Substitutions in a minibinder against a bacterial nucleotidyltransferase domain protein

The target is a bacterial polymerase beta nucleotidyltransferase domain-containing protein.

Target sequence: MDPQKTYRDYWRCRIIEQQAQQQQSIQQARRELQRIVDLLVREFGVERIIVFGSLVRGGFTPESDIDLAVAGLPVDAYFTAMAAVNHITERWVDLKPLEDLHPHFRQRVFETGEEIYARDLCE

Starting minibinder sequence: SMLTKEEVIRIGEEELREEGVPERLVKAFVERVKDLSDDEIEEANEIYKNGKAPRPGGMYSLAMAVIYIIYKKKKKQ

Folding the sequences together gives this model.
């Protein structure tokens, strides 16, 4: 038995297990995202939803937040929406209003984020 | 062991800022806490200490306990 081969096989197994856990976390978060989108649209009438951060960029873990930027959510509805989305998920949802982001951060959200909902503005 | 309104404000502000919540919304949180009754502050303490907030044991469980009370009140109206 080659000890170097056994040692390398051990580390490869650990890497494969880590990648599987990451993929499972992404899939669970994407299922939670669908429920969040439905709630925000139906109950709060939001205009746009952009997901960003590690769920899109990479490096998403079981401890990672879901990072959302939302348009059409007024200040007086913000805390109600925050509570509602976090009530239906197993992980923290970081809900940011697009209208209140600093311009540089907002630009980064548009450049690196994934728009997962947009209301038809022609209607 | 019960947190006062002032302590709820201080701790809740810090939790929200650590999560990157915009300052305008942090200030709105403070104003909402100032308008809470003594009974509502007591309820926030109970939720926080008993882990009944949506994210018990989470990063900012006190702010979420308050936000959950705000949500519950709005939903009953």

None of these binders has been made or assayed, and all structures and binding effects are computed predictions.

The first variant, p.Ala28Lys, leaves predicted affinity about where it is in the starting design. Ala28, in the binder's helix 2, only grazes the target's Val75 and Phe79, whereas the longer lysine lies against Asp76 and Phe79. A positive charge near an aspartate looks attractive, but no salt bridge appears. The starting design remains the incumbent, meaning the best design so far, from which each variant is made and against which it is judged.

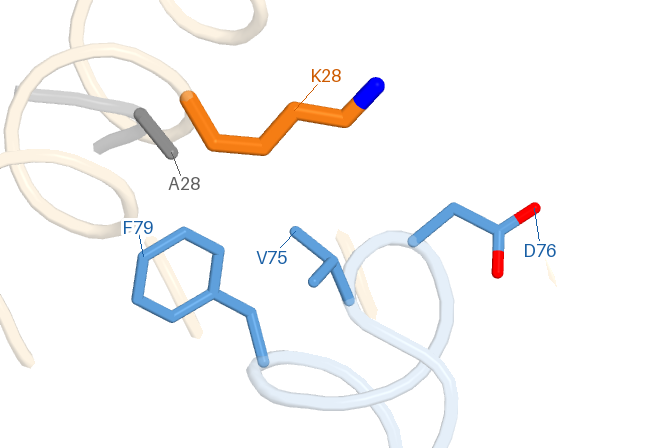
The p.Ala28Lys site, with the old side chain in gray, the new one in orange, and target residues Val75, Asp76 and Phe79 in blue. Each close-up shows one of several predicted models, with close polar atoms joined by dashes; the discussion ignores those that don't recur across predictions.

With p.Arg55Tyr, the modelled interface improves. Arg55, in a binder loop, rests against the target's Arg91 and Trp92, while the tyrosine settles on Ala83 and Asn86 of a target helix. The binder shifts its pose, bringing its Pro56 onto the target's Thr89 and its Ile67 onto the target's Met82. A flat ring plausibly suits the surface over a small alanine, and separating two positive side chains may also help. This variant becomes the incumbent.

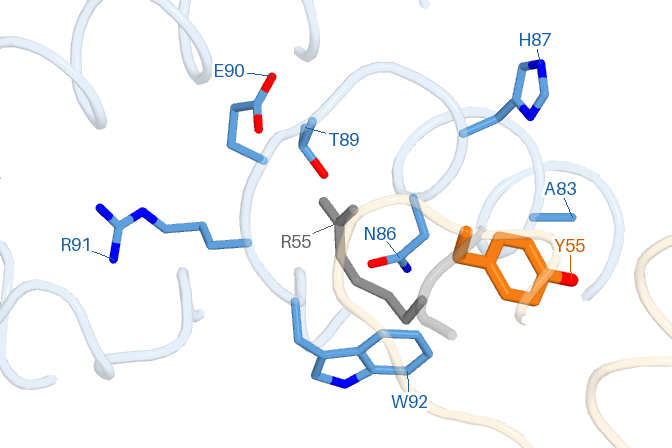
The p.Arg55Tyr site with target residues including Ala83, Asn86, Arg91 and Trp92.

Next is p.Arg32Gln, a far better predicted binder. Arg32, in the binder's helix 2, has no lasting contact with the target, but glutamine forms a hydrogen bond to the backbone of the target's Asp76. Elsewhere, the binder's Tyr55 and Tyr68 both pick up the target's His87, while its Pro56 leaves the target's Thr89. Because a backbone partner has little freedom to move, the new bond may help fix the binder's position along the target helix. Gln32 is carried forward alongside Tyr55.

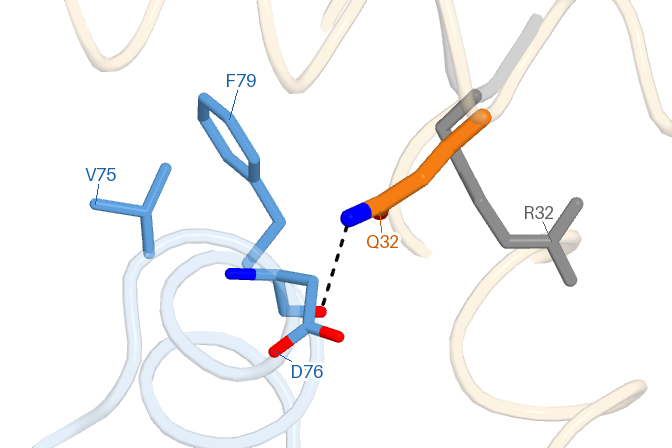
A view of p.Arg32Gln with the target's Val75, Asp76 and Phe79.

For p.Gln32Asn/p.Pro56Gln, predicted affinity is far lower. Asparagine has the same amide as glutamine but is one methylene shorter, and the hydrogen bond to the target's Asp76 backbone fades to a glancing contact. In the binder loop, Pro56 only skims the target's Asn86, Thr89 and Glu90, while glutamine leans on Glu90. Insufficient reach at position 32 is a likely cause, but losing proline's rigidity could also matter, and the pair cannot separate the two.

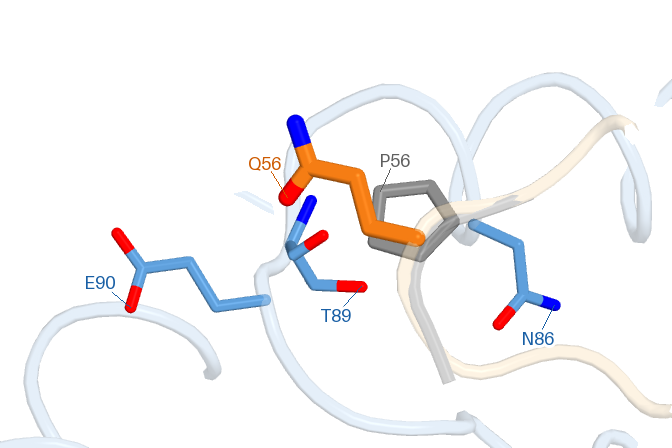
The p.Pro56Gln substitution beside the target's Asn86, Thr89 and Glu90.

The modelled interface deteriorates sharply with p.Arg24Gln/p.Lys75Glu. In the binder's helix 2, Gln24 keeps the arginine's contact with the target's Val75 but loses its salt bridge to Asp100. In helix 4, Lys75 pairs with the target's Glu43, whereas glutamate finds no stable partner. The binder's Tyr55 and Tyr68 also come away from the target's His87. Both substitutions remove a positive charge facing an acidic residue, which probably explains the loss, though the share of each is unknown.

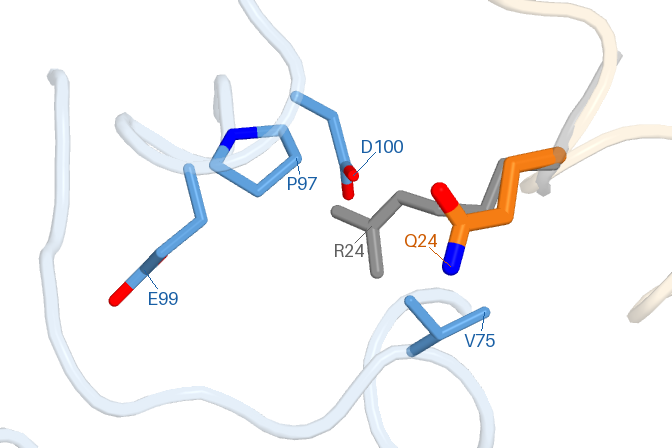
The p.Arg24Gln substitution with target residues Val75, Pro97, Glu99 and Asp100.

The variant p.Ala28Glu is about as good a predicted binder as the incumbent. Where alanine brushes the target's Val75, glutamate lies along Val75 and Asp76. The binder's Met59 gains contact with the target's Trp92, but its Leu25 loses the target's Phe79. Since neither lysine nor glutamate makes a clear difference, charge seems unimportant at this helix 2 position. Ala28 stays.

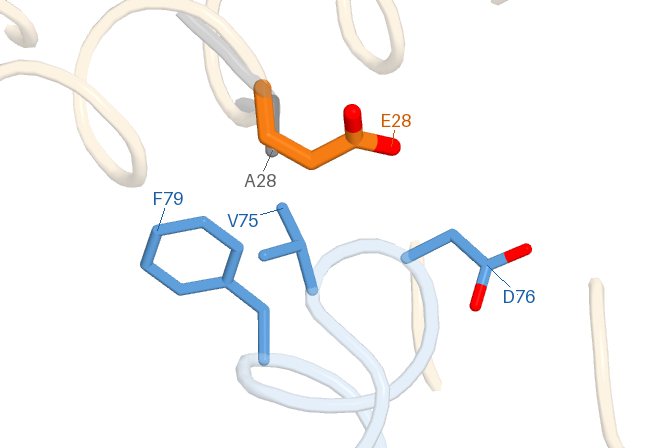
The p.Ala28Glu site facing the target's Val75, Asp76 and Phe79.

With p.Gly58Gln, predicted affinity is lower. This glycine in the binder loop hardly reaches the target's Trp92, and glutamine makes fuller contact with it, so the contacts do not explain the result. One possibility is that the loop needs a backbone shape that glycine adopts more easily than other residues.

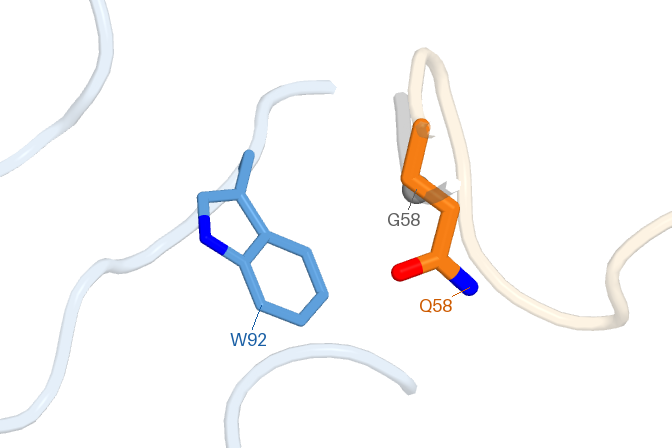
A view of p.Gly58Gln next to the target's Trp92.

The pair p.Tyr55Phe/p.Tyr68Gln gives a better predicted binder. In the loop, Phe55 covers the same target residues as the tyrosine (Ala83, Asn86, His87 and Trp92), suggesting that the hydroxyl is dispensable. In helix 4, Gln68 replaces ring packing against the target's His87 with a hydrogen bond, and the binder's Tyr71 gains contact with the target's Thr80. An amide is a natural partner for histidine, but the gain cannot be assigned to either substitution alone. Both enter the incumbent.

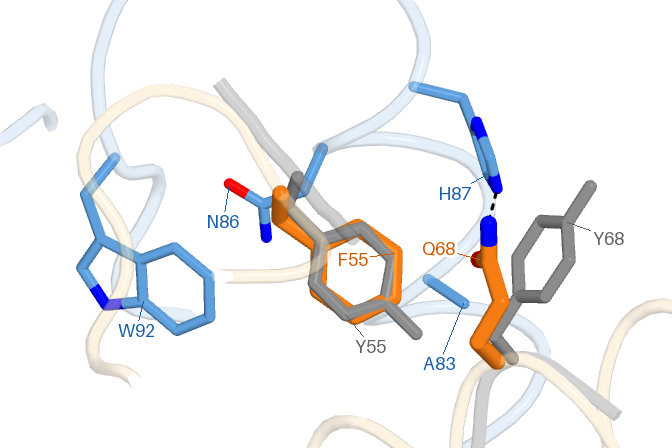
The p.Tyr55Phe/p.Tyr68Gln pair with target residues Ala83, Asn86, His87 and Trp92.

Predicted affinity is essentially unchanged by p.Pro56Lys/p.Gln68Val. Lysine in the binder loop sits against the target's Glu90, as proline does, while valine in helix 4 gives up the hydrogen bond to the target's His87 and makes no lasting contact. Either that bond is worth little, or lysine near an acidic residue makes up for it. Neither substitution is kept.

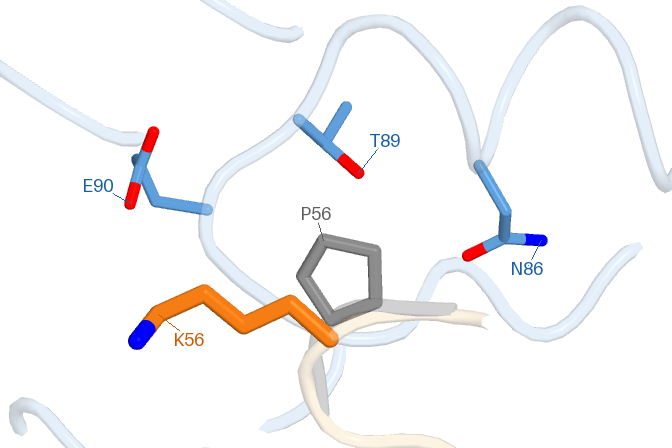
The p.Pro56Lys substitution near the target's Asn86, Thr89 and Glu90.

The variant p.Ile70Lys is a far poorer predicted binder. Ile70, in helix 4, only grazes the target's Thr80, and lysine has no consistent target contact, so little is lost directly. Its binder neighbours suffer, however: Gln68 loses its hydrogen bond to the target's His87, and Tyr71 leaves the target's Thr80. The isoleucine may support the packing or placement of helix 4 in a way that a charged side chain cannot.

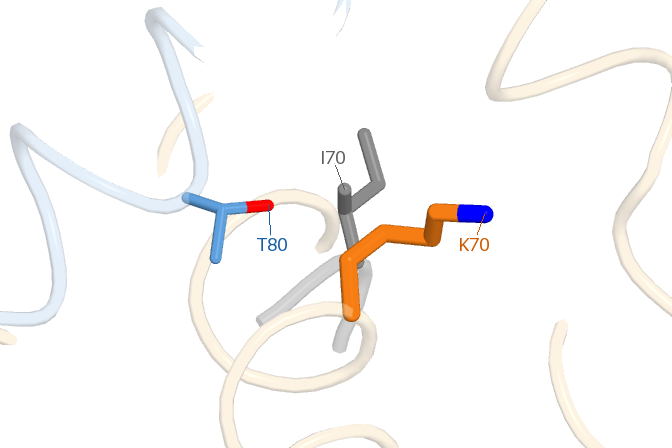
The p.Ile70Lys site and the target's Thr80.

With p.Lys74Asn, the modelled interface holds level. Lys74, in helix 4, rests on the target's Thr80, and asparagine hydrogen bonds to that residue instead. The binder's Arg24 also gains a salt bridge with the target's Glu99. These polar interactions bring no clear benefit, perhaps because they replace equally good ones with water. The incumbent keeps Lys74.

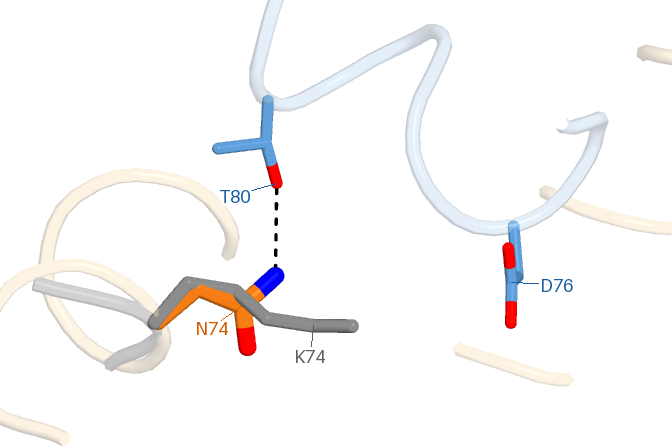
A view of p.Lys74Asn with the target's Asp76 and Thr80.

The substitution p.Leu25Gln lowers predicted affinity. Leu25, in helix 2, nestles against the target's Tyr78 and Pro97. Glutamine keeps Tyr78, trades Pro97 for Phe79 and adds a hydrogen bond to the target's Asp100. These surroundings are largely nonpolar, so the cost of taking an amide out of water probably exceeds what the new bond returns.

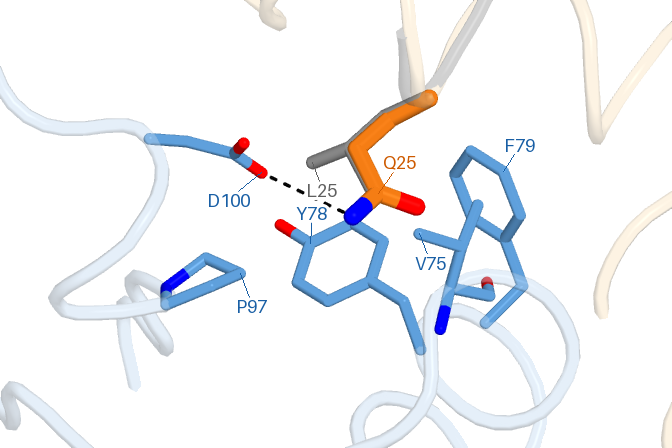
The p.Leu25Gln site among target residues Val75, Tyr78, Phe79, Pro97 and Asp100.

For p.Lys5Arg, predicted affinity stays about the same. Neither side chain engages the target from this position in the binder's helix 1, and the positive charge is conserved, so there is little reason for a difference. Lys5 is retained.

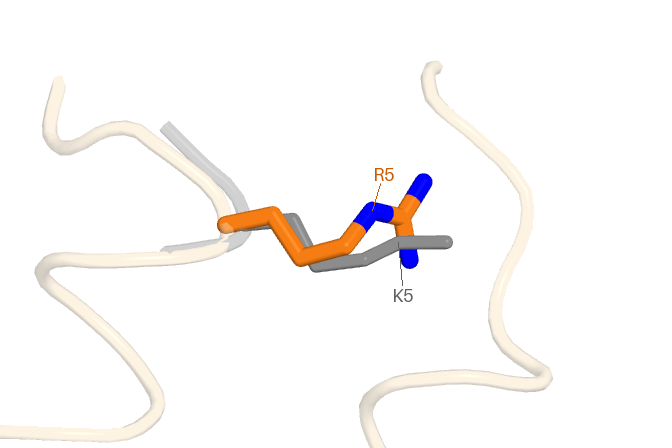
The p.Lys5Arg site, with no target residue near enough to be drawn.

The modelled interface deteriorates with p.Phe29Ile. Both side chains reach from helix 2 to the target's Phe79. The variant even adds contact between the binder's Ala28 and the target's Val75, and a hydrogen bond from the binder's Lys74 to the target's Asp76 backbone. The contacts alone therefore do not account for the loss. A broad aromatic ring may fit Phe79 better than a shorter, branched side chain does.

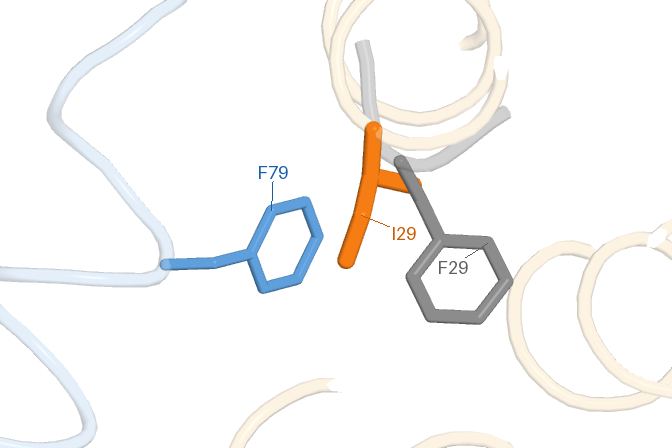
A view of p.Phe29Ile against the target's Phe79.

The combination p.Leu16Tyr/p.Gln68Asn is a poorer predicted binder. Tyrosine in helix 1 touches the target's Phe79 as leucine does, and asparagine in helix 4 preserves the hydrogen bond to the target's His87. What disappears is the contact between the binder's Met64 and the target's Met82. The bulkier tyrosine might crowd this nonpolar cluster, or the shorter asparagine might tug on helix 4, but neither is tested alone.

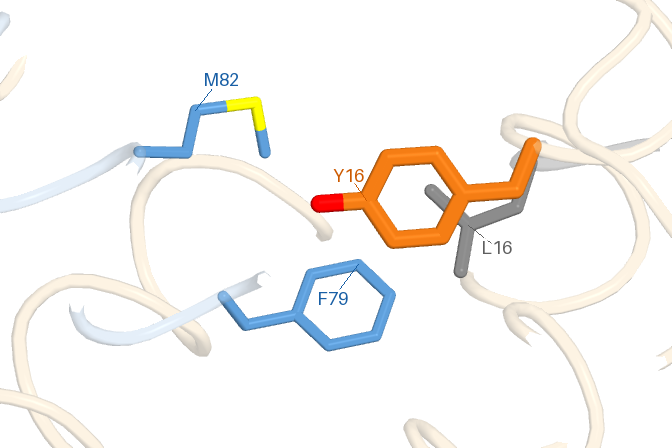
The p.Leu16Tyr substitution with the target's Phe79 and Met82.

The variant p.Phe29Tyr roughly matches the incumbent in predicted affinity. Tyrosine meets the target's Phe79 from helix 2 just as phenylalanine does. Taken with the isoleucine result, this suggests that the aromatic ring matters and that a hydroxyl is tolerated without being useful. Phe29 stays.

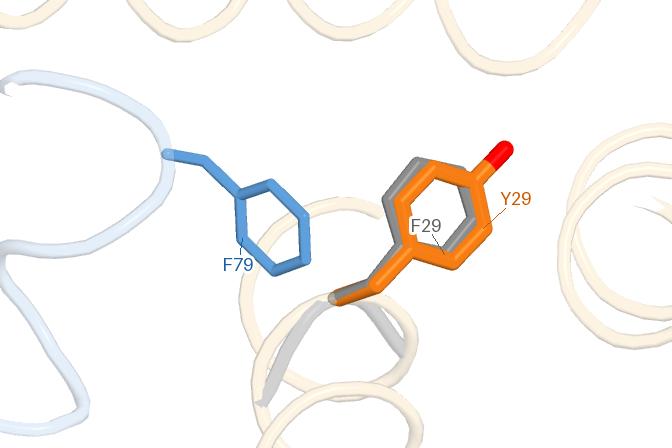
The p.Phe29Tyr site beside the target's Phe79.

With p.Gln68Asn/p.Lys74Tyr, the modelled interface is neither clearly better nor worse. Both positions are in helix 4. Here Asn68 loses the hydrogen bond and only brushes the target's His87, while Tyr74 keeps the lysine's contact with the target's Thr80 and extends to Phe44. The binder's Ala28 also meets the target's Val75. The added packing may offset the lost bond, or both may be minor. The incumbent stands.

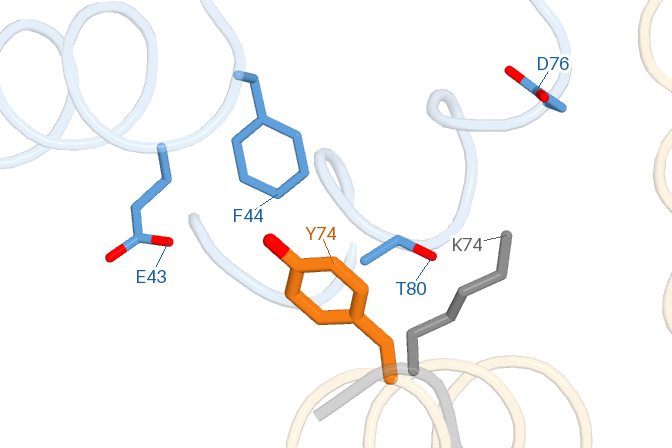
The p.Lys74Tyr substitution with target residues Glu43, Phe44, Asp76 and Thr80.

The substitution p.Leu16Met yields a comparable predicted binder. Methionine takes over leucine's contact from helix 1 to the target's Phe79. The two are nonpolar and similar in size, which likely makes them interchangeable here, and Leu16 is kept.

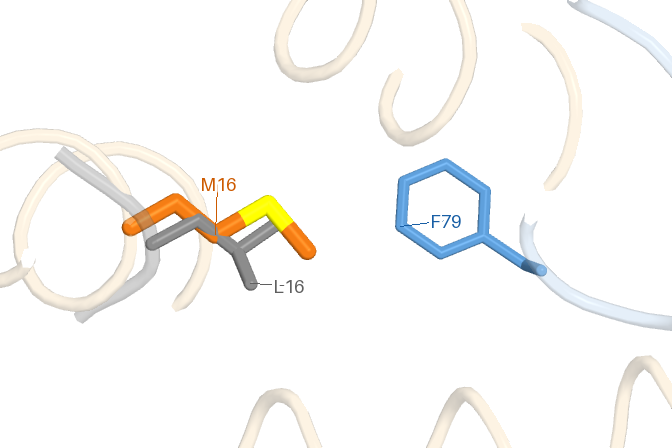
A view of p.Leu16Met with the target's Phe79.

Predicted affinity is lower with p.Pro56Phe. Proline in the binder loop lies against the target's Glu90, whereas phenylalanine goes to Trp92, and the binder's Gln68 loses its hydrogen bond to the target's His87. Other variants lose that bond without a clear penalty, and one of them also replaces the proline, so the trouble may be the large ring changing how the loop sits.

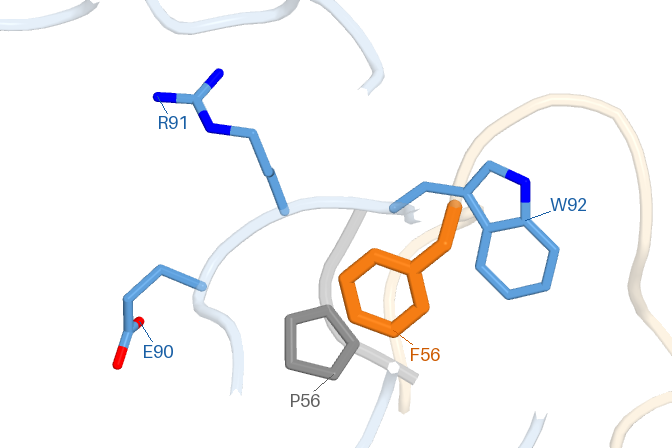
The p.Pro56Phe site, with the old binder laid onto the new pose, beside the target's Glu90, Arg91 and Trp92.

The best design overall carries p.Arg32Gln/p.Arg55Phe/p.Tyr68Gln relative to the start. It is a far better predicted binder than the starting design, and its interface is modelled with confidence.

Final sequence: SMLTKEEVIRIGEEELREEGVPERLVKAFVEQVKDLSDDEIEEANEIYKNGKAPFPGGMYSLAMAVIQIIYKKKKKQ

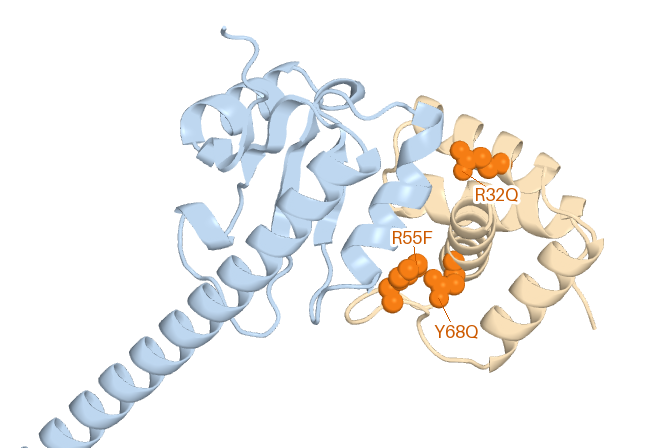
The whole final complex, with the target in pale blue, the binder in pale orange, and the side chains that differ from the start as orange spheres.

The predictions favor a binder that covers the target's helical surface from Tyr78 to His87, and the nearby Trp92, with nonpolar and aromatic side chains. Around the target's Phe79, that means leucine or methionine at binder position 16 and phenylalanine or tyrosine at 29, with the binder's Leu25 against the target's Tyr78 and Pro97. Binder position 55 does best with an aromatic ring over the target's Ala83, Asn86, His87 and Trp92. The binder's Met64, Ile67 and Tyr71 complete this surface, though no variant tests them.

Among polar contacts, the clearest preference is for glutamine at binder position 32, which reaches the target's Asp76 backbone. Positive charges at binder positions 24 and 75, opposite the target's Asp100 and Glu43, look worth keeping, although they are only tested together. The binder's Gln68 suits the target's His87 but appears replaceable, and binder positions 5, 28 and 74 tolerate what is tried there.

The predictions argue against a polar residue at binder position 25, a charge in place of Ile70, and loss of the ring at 29, as well as glutamine in place of Gly58 or a bulky aromatic at 56. They favor preserving the nonpolar packing and the loop glycine, even where a substitution offers an extra contact with the target.